# Side-chain swaps in a nanobody against ThiS

The target is the sulfur carrier protein ThiS from Buchnera aphidicola.

Target sequence: MIKIWVNDSQIKLNIPYSISNLIDTLKLDINGIAFAVNSTVISDSNWINNFLKDGDKIVVFHAINGG

Starting nanobody, numbered sequentially: QVQLVESGGGLVQAGDSLRLSCAASGRTDDLYAMAWFRQAPGKEREFVAAIQLIIGLTYYADSVRGRFTISKDNAKNTVNLRMNSLKSEDTAIYYCAATAGDYRVKTNGESEYDYWGQGTQVTVSS

Co-folded model of the target and the binder:
């Protein structure tokens, strides 16, 4: 059981997720959005490769206009 | 089935603020986004704002960015639209919409929303 925070919402995961898995689970419209994991922005080319760990804080935001 | 009921519309003066609410009832567990659209007389219905219900990520039309704020209240199954600095151009019927679709959608595409309220009138006089 992994617990993560996404924009102040706690999400419980049974298995390790990549950012891409999180996008699919949340059905996010990804147009113009960005992810930061523990204050580090993760480029979209790395969304499939970065796996989330217990206690990670994810911020999802708009890259151009803010969200 | 999901039912959406808007409230909070009315007549206000330019520069005023107004708060719209949309209460969702029925089978709401599968909803992942809710939005506000509006239709002014003689115009096509246009996107105003949306919120992703799980993480609270918000989306705004350029014409309202900075003036309107969409938020959710999970305890009440309610989405709110706080409208500040209202202009006569904001006069419209405001519709609440919701979706439980199976794929990522364009939040500003009205065809992507499965459920619609009957609308609430907002009139901004000068």
């Amino acid at each position: 059981m992994i617990k993560i925070w996404v924009n102040d919402s706690q999400i419980k995961l049974n298995i390790p997720y990549s950012i891409s898995n999180l996008i699919d689970t949340l059905k996010l419209d990804i147009n113009g959005i960005a992810f930061a994991v523990n204050s580090t922005v993760i480029s979209d080319s790395n969304w499939i490769n970065n796996f989330l760990k217990d206690g990670d804080k994810i911020v999802v935001f708009h890259a151009i206009n803010g969200g | 089935q999901v039912q959406l009921v808007e409230s909070g519309g009315g007549l206000v003066q330019a520069g005023d603020s107004l708060r719209l609410s949309c209460a969702a009832s029925g089978r709401t567990d599968d909803l992942y986004a809710m939005a506000w659209f509006r239709q002014a007389p003689g115009k096509e219905r246009e996107f105003v704002a949306a919120i992703q219900l799980i993480i609270g990520l918000t989306y705004y039309a350029d014409s309202v960015r900075g003036r309107f704020t969409i938020s959710k209240d999970n305890a009440k199954n309610t989405v709110n639209l706080r409208m500040n600095s209202l202009k006569s151009e904001d006069t419209a019927i405001y519709y609440c919409a919701a979706t439980a679709g199976d794929y990522r959608v364009k939040t500003n595409g009205e065809s992507e929303y499965d459920y619609w309220g009957q609308g609430t009138q907002v009139t901004v006089s000068s």

All structures and binding effects described here are computed predictions, not measurements.

## Design 1

If p.Ile55Leu and p.Gly101Gln are tested, the binder should come out far behind the baseline, here the starting nanobody. Its CDR2 residue Ile55 rests against the target's hydrophobic Val6, Leu26, Leu28 and Val60, while Gly101 in CDR3 grazes target Lys27. The variant has no reliable placement. Leucine's different branching may fit poorly, but glutamine could also be responsible.

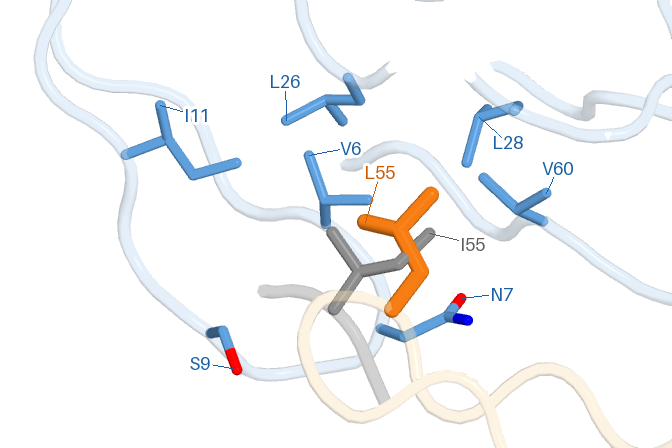
p.Ile55Leu near target Val6, Leu26, Leu28 and Val60, with the old side chain gray, the new orange and target residues blue. Here and below, any dashes link polar atoms that lie close in one sampled model; the text counts only contacts that most of the models share.

## Design 2

Under p.Tyr32Leu, p.Gln52His and p.Asp102Pro, the predicted interface becomes neither stronger nor weaker. Leucine preserves CDR1's contact with target Lys27. Histidine, in CDR2, keeps glutamine's hydrogen bond to the target's Leu26 backbone and contact with Leu28, and now also leans on Leu26. Position 102 still only brushes Lys27, while binder Thr107 loses its packing against target Asp29. The baseline stays.

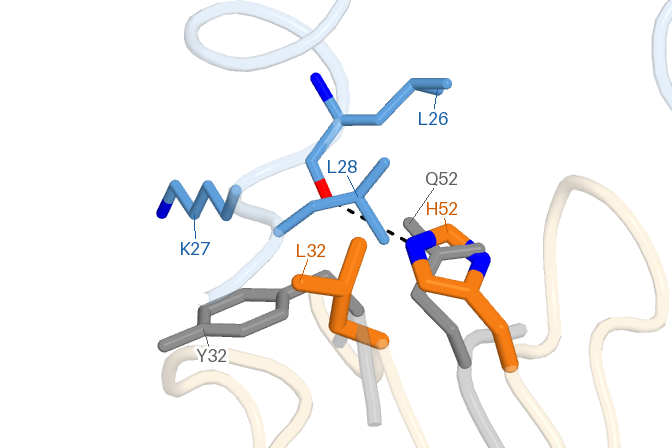
p.Gln52His and p.Tyr32Leu beside target Leu26, Lys27 and Leu28.

## Design 3

Edited by p.Tyr32Asp, p.Tyr59Phe and p.Arg104Asn, the binder is predicted to bind far less strongly. Its Tyr59 lies against target Asp29 and His62 and hydrogen-bonds to the Asp29 backbone, which phenylalanine, lacking the hydroxyl, cannot do. Tyr32's ring and Arg104's glancing contacts also go, and no dependable pose remains to separate these effects.

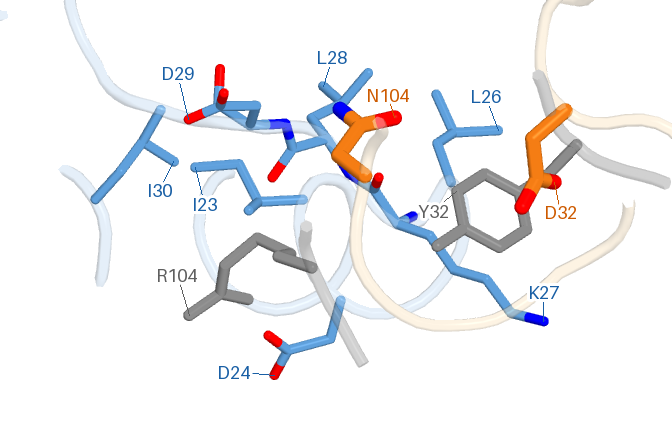
p.Arg104Asn and p.Tyr32Asp near target Ile23, Lys27 and Leu28.

## Design 4

Combining p.Tyr32Pro, p.Ile55Leu and p.Asp102Ser produces much looser predicted binding than the baseline's. The binder's position becomes uncertain. Leucine at 55 recurs from design 1, adding suspicion that the hydrophobic patch is shape-selective, though proline could also distort CDR1.

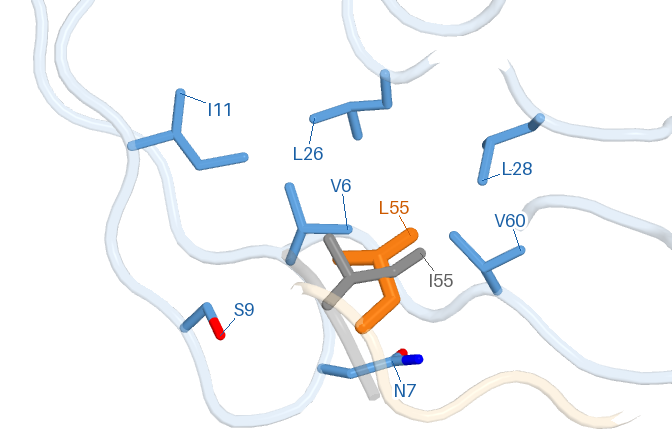
p.Ile55Leu among target Val6, Leu26, Leu28 and Val60.

## Design 5

For the p.Tyr32Arg, p.Ile54Leu and p.Gly101Trp variant, we'd expect much weaker binding than the baseline's. Binder Ile54 touches target Leu26 and hydrogen-bonds through its backbone to Ser9. No convincing complex emerges after the swaps. Arginine might repel target Lys27, and tryptophan might crowd the loop at 101.

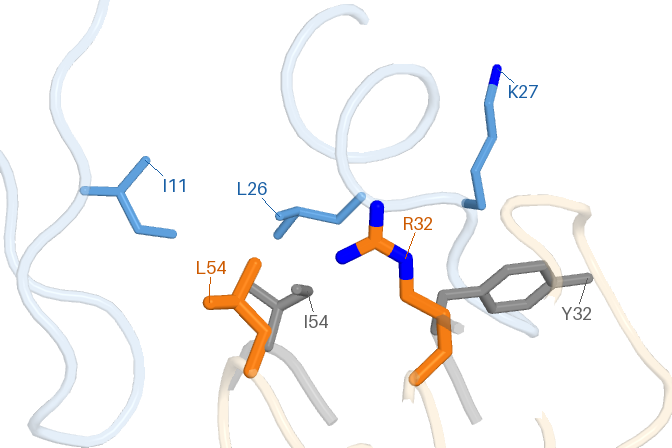
p.Ile54Leu and p.Tyr32Arg near target Ile11, Leu26 and Lys27.

## Design 6

If p.Lys106Arg and p.Thr107Phe are tested, this CDR3 variant should come out ahead of the baseline. Lys106 only skims target Asp29, whereas arginine forms a salt bridge with it and contacts Asn31. Phenylalanine gives up threonine's side-chain hydrogen bond to Asp29 but keeps the backbone bond and packing, and reaches target Leu28. Both charge pairing and hydrophobic burial plausibly help. This becomes the baseline.

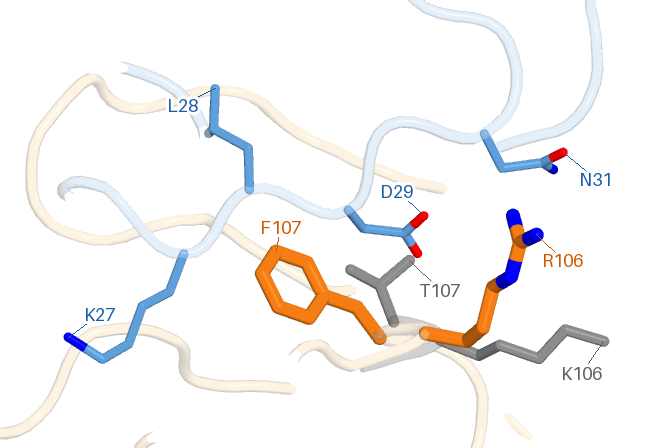
p.Thr107Phe and p.Lys106Arg beside target Leu28, Asp29 and Asn31.

## Design 7

Under p.Ile54Trp, p.Ile55Met and p.Tyr59Phe, the modelled interface becomes far weaker. The binder finds no settled position. Both isoleucines facing the target's hydrophobic patch change shape, and the hydroxyl for bonding to target Asp29 disappears, so any of the swaps could be costly.

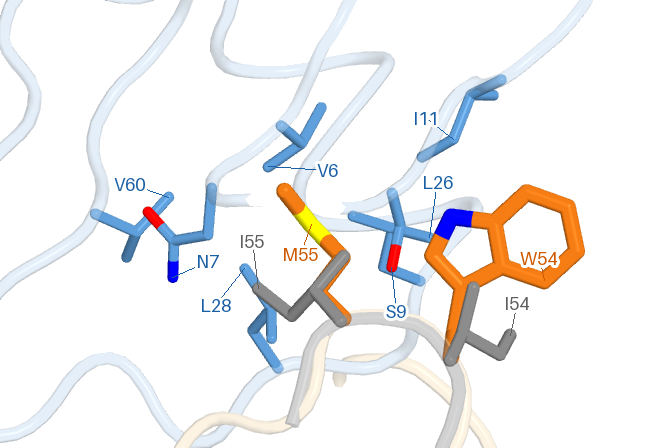
p.Ile55Met and p.Ile54Trp, laid onto the earlier design's pose, near target Val6, Ser9 and Leu26.

## Design 8

With p.Leu57Val, p.Tyr59Trp and p.Gly101Phe, the binder is expected to hold the target much less strongly. In the baseline, CDR2's Leu57 meets target Ile33 and Val60. Valine may be too short to reach them, and tryptophan cannot reproduce tyrosine's hydroxyl geometry. Without a trustworthy pose, these remain guesses.

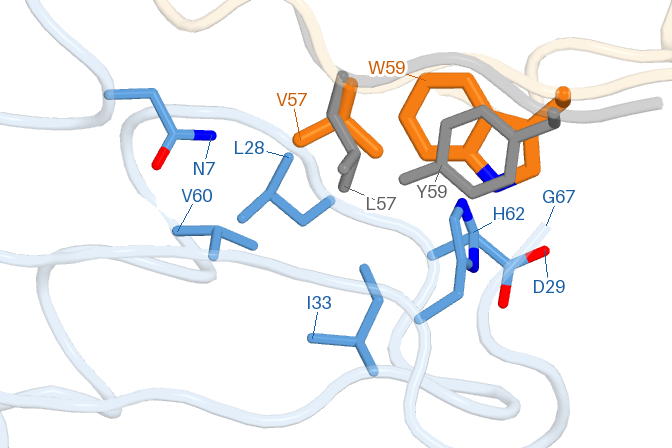
p.Leu57Val and p.Tyr59Trp near target Asp29, Ile33, Val60 and His62.

## Design 9

Together, p.Thr58Phe, p.Arg106Ile and p.Phe107Leu produce far looser predicted binding than the baseline's. The complex cannot be modelled with confidence. Isoleucine cannot form a salt bridge with target Asp29, and leucine offers Leu28 less surface. Binder Thr58 bonds to target His62 through its backbone, so the effect of replacing its side chain is less clear.

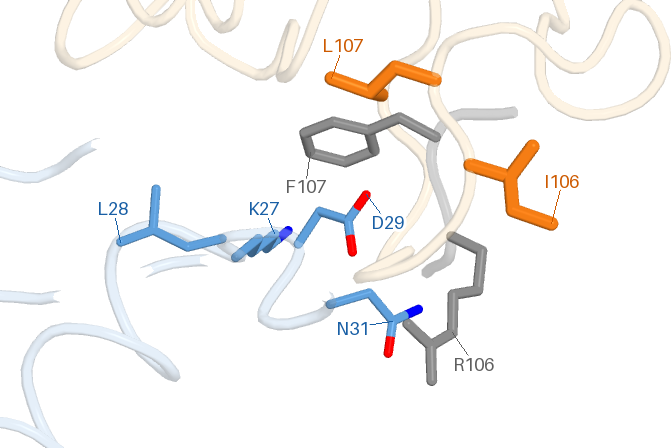
p.Phe107Leu and p.Arg106Ile near target Leu28, Asp29 and Asn31.

## Design 10

For the p.Ile55Tyr and p.Thr58Ser variant, we'd expect binding far below the baseline's. No credible arrangement is found. Serine merely removes a methyl group, so the likelier cause is tyrosine's large, polar-tipped ring among the target's valines and leucines.

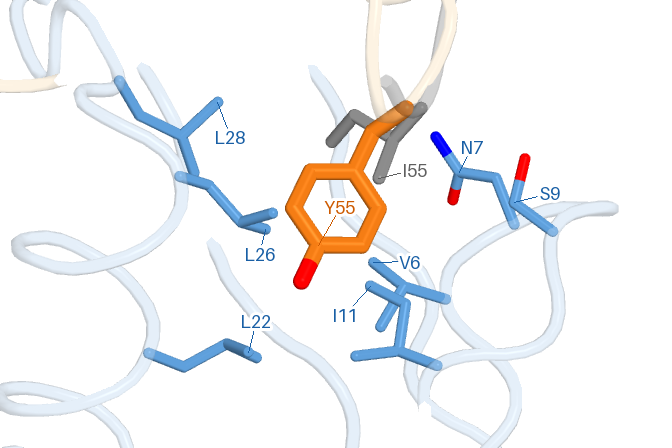
p.Ile55Tyr, laid onto the earlier design's pose, near target Val6, Leu26 and Leu28.

## Design 11

If p.Gln52His, p.Thr58Pro and p.Val105Asn are tested, the binder should surpass the baseline. Histidine again adds packing against target Leu26 while keeping the hydrogen bond. Proline retains the backbone bond to target His62 and may stiffen CDR2. Position 105 moves from grazing target Asp29 to resting against Lys27. Histidine also appeared in the neutral design 2, so it cannot simply take the credit. All three swaps carry forward.

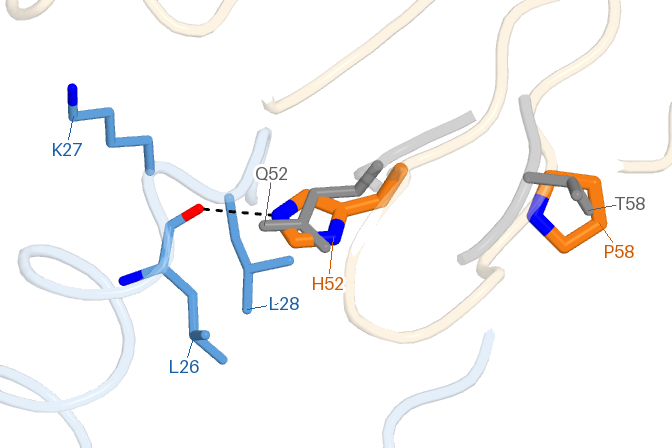
p.Gln52His and p.Thr58Pro, with target Leu26, Lys27 and Leu28 drawn.

## Design 12

Under p.Pro58Tyr and p.Asp102Glu, the predicted interface becomes weaker. Tyrosine keeps the backbone bond to target His62. Binder Asp102, which now forms a salt bridge with target Lys27 in the baseline, gives way to a glutamate with no lasting contact. Binder Tyr103 gains contacts with Lys27 and Leu28, apparently too little to offset losing the bridge, proline's rigidity, or both.

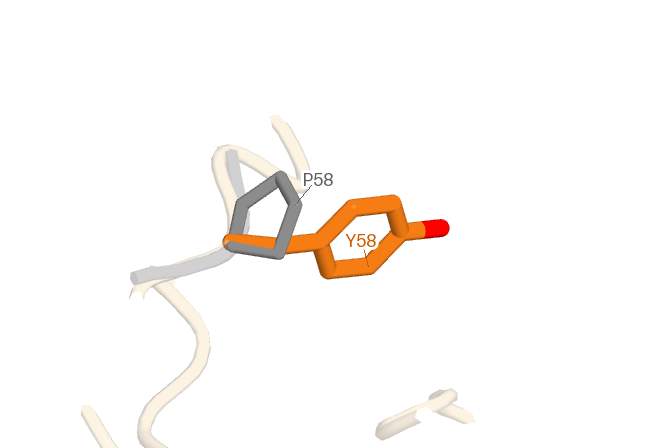
p.Pro58Tyr, with no target residue close enough to draw.

## Design 13

Edited by p.His52Phe, p.Asp102Trp and p.Phe107Asn, the binder is predicted to bind far less strongly. Its placement is unresolved. The swaps remove the side chains that hydrogen-bond to target Leu26, pair with Lys27 and cover Leu28, probably too much to lose along one loop.

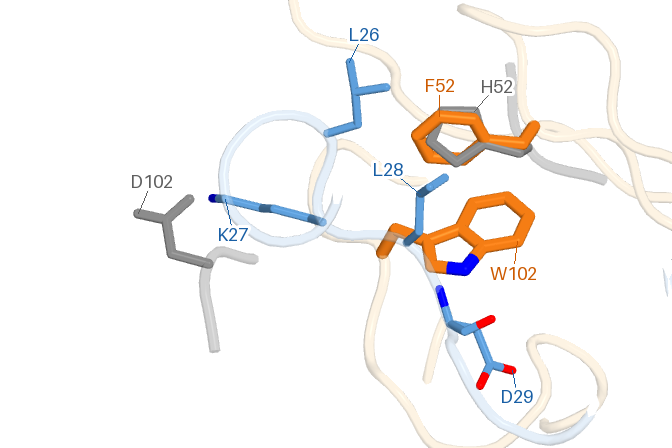
p.His52Phe and p.Asp102Trp beside target Leu26 through Asp29.

## Design 14

Introducing p.Gly101Ser, p.Asn105Asp and p.Phe107Val produces much looser computed binding than the baseline's. Valine keeps the backbone bond and packing with target Asp29 but misses Leu28. Aspartate at 105 loses contact with target Lys27 and sits loosely near Asn31 and Asp29, where like charges may repel. Serine, like glycine, only brushes Lys27.

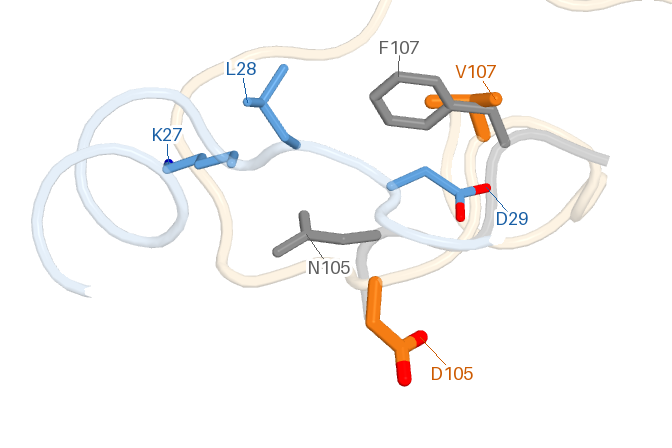
p.Phe107Val and p.Asn105Asp near target Lys27, Leu28 and Asp29.

## Design 15

For the p.His52Asn, p.Asn105Ile and p.Phe107Pro variant, we'd expect far weaker binding than the baseline's. No reliable pose survives. Proline has neither an aromatic ring for target Leu28 nor a backbone NH to donate, and asparagine may be too short to reach the target's Leu26 backbone.

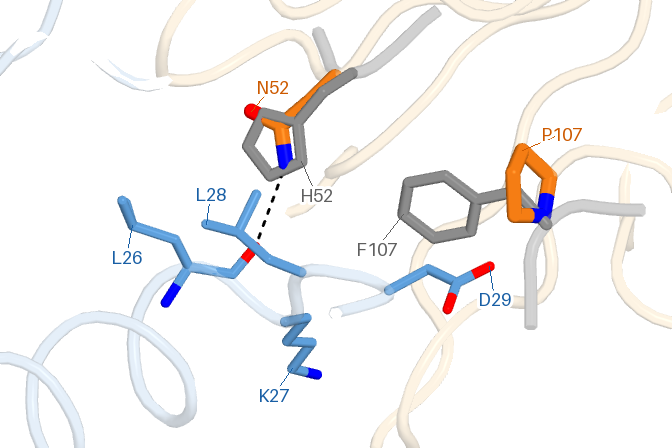
p.His52Asn and p.Phe107Pro near target Leu26 through Asp29.

## Design 16

If p.Gly101Thr, p.Asn105Leu and p.Phe107Val are tested, the binder should fall behind the baseline. Valine again misses target Leu28, leucine only skims Lys27 through Asp29, and threonine adds no contact. The drop is smaller than in design 14, perhaps because 105 stays uncharged, although 101 differs too.

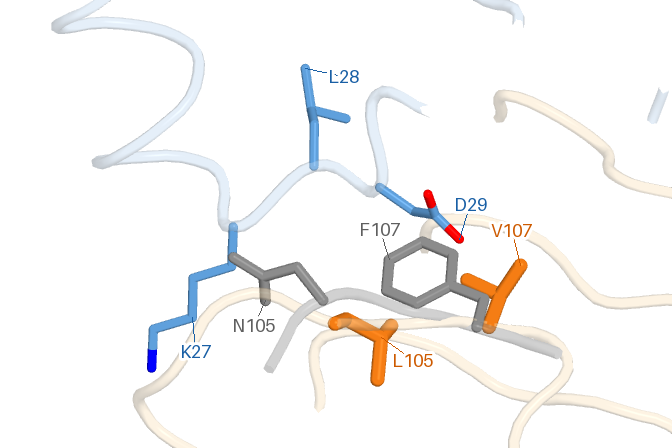
p.Phe107Val and p.Asn105Leu beside target Lys27, Leu28 and Asp29.

## Design 17

Under p.Thr99Gly, p.Asp102Ser and p.Asn108Ser, the predicted interface becomes stronger. None of these CDR3 residues grips the target: 99 stays out of contact, 108 still grazes Asp29, and 102 loses its salt bridge to Lys27. Instead, binder Tyr103 settles against target Lys27 and Leu28 and hydrogen-bonds to the Leu28 backbone. Smaller side chains may let the loop rearrange, but design 12 gains the same contacts and fares worse, so they are not the whole explanation. These swaps are kept.

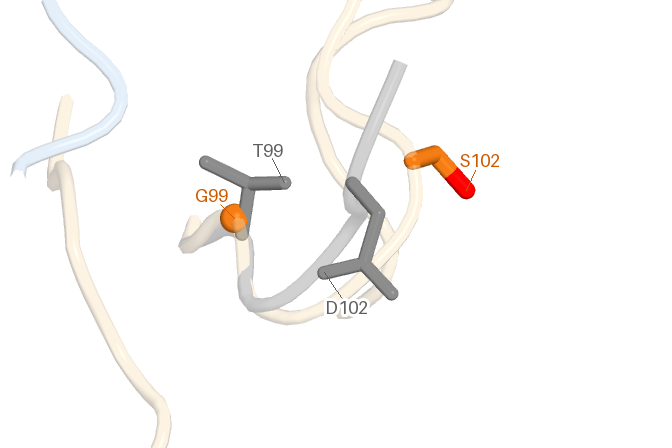
p.Asp102Ser and p.Thr99Gly, with the old binder laid onto the new pose and no target residue close enough to draw.

## What ThiS wants from a binder

Design 17 is the best overall, combining its swaps with those of designs 6 and 11. It has a confidently modelled interface and far better predicted binding than the start.

Final sequence: QVQLVESGGGLVQAGDSLRLSCAASGRTDDLYAMAWFRQAPGKEREFVAAIHLIIGLPYYADSVRGRFTISKDNAKNTVNLRMNSLKSEDTAIYYCAAGAGSYRNRFSGESEYDYWGQGTQVTVSS

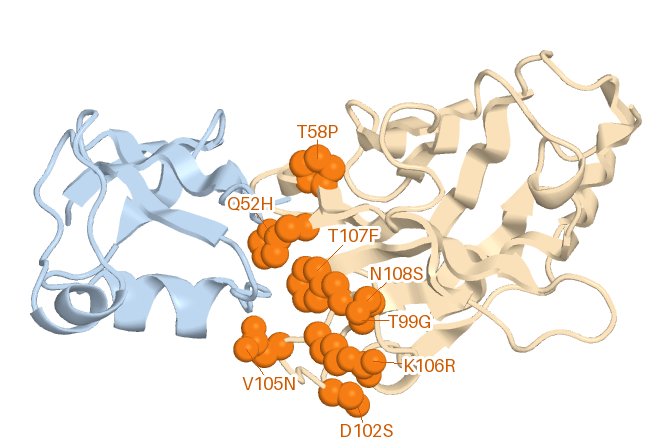
The final complex, with the target pale blue, the binder pale orange and side chains that differ from the start as orange spheres.

The predictions favor aliphatic CDR2 side chains against the target's hydrophobic patch: Ile54 at Leu26, Ile55 at Val6, Leu28 and Val60, and Leu57 at Val60. Binder Pro58 suits a position that bonds to target His62 through its backbone.

Along the target's Lys27 to Asn31 loop and the preceding Leu26, they favor rings and backbone-directed hydrogen bonds. The binder's His52, Tyr103 and Tyr59 bond to the backbones of Leu26, Leu28 and Asp29 respectively, its Phe107 covers Leu28 and Asp29, and its Tyr32 meets Lys27. Neutral, polar Asn105 ends up bonding to target Ile30 and Asn31. Salt bridges seem less essential, since neither the one from 102 nor the one from Arg106 features in the final interface.

The predictions argue against replacing binder Ile55, removing Tyr59's hydroxyl, shrinking Phe107 or enlarging Gly101. Each accompanies weaker predicted binding whenever it is tried, but always alongside other swaps, so these cautions remain inferences.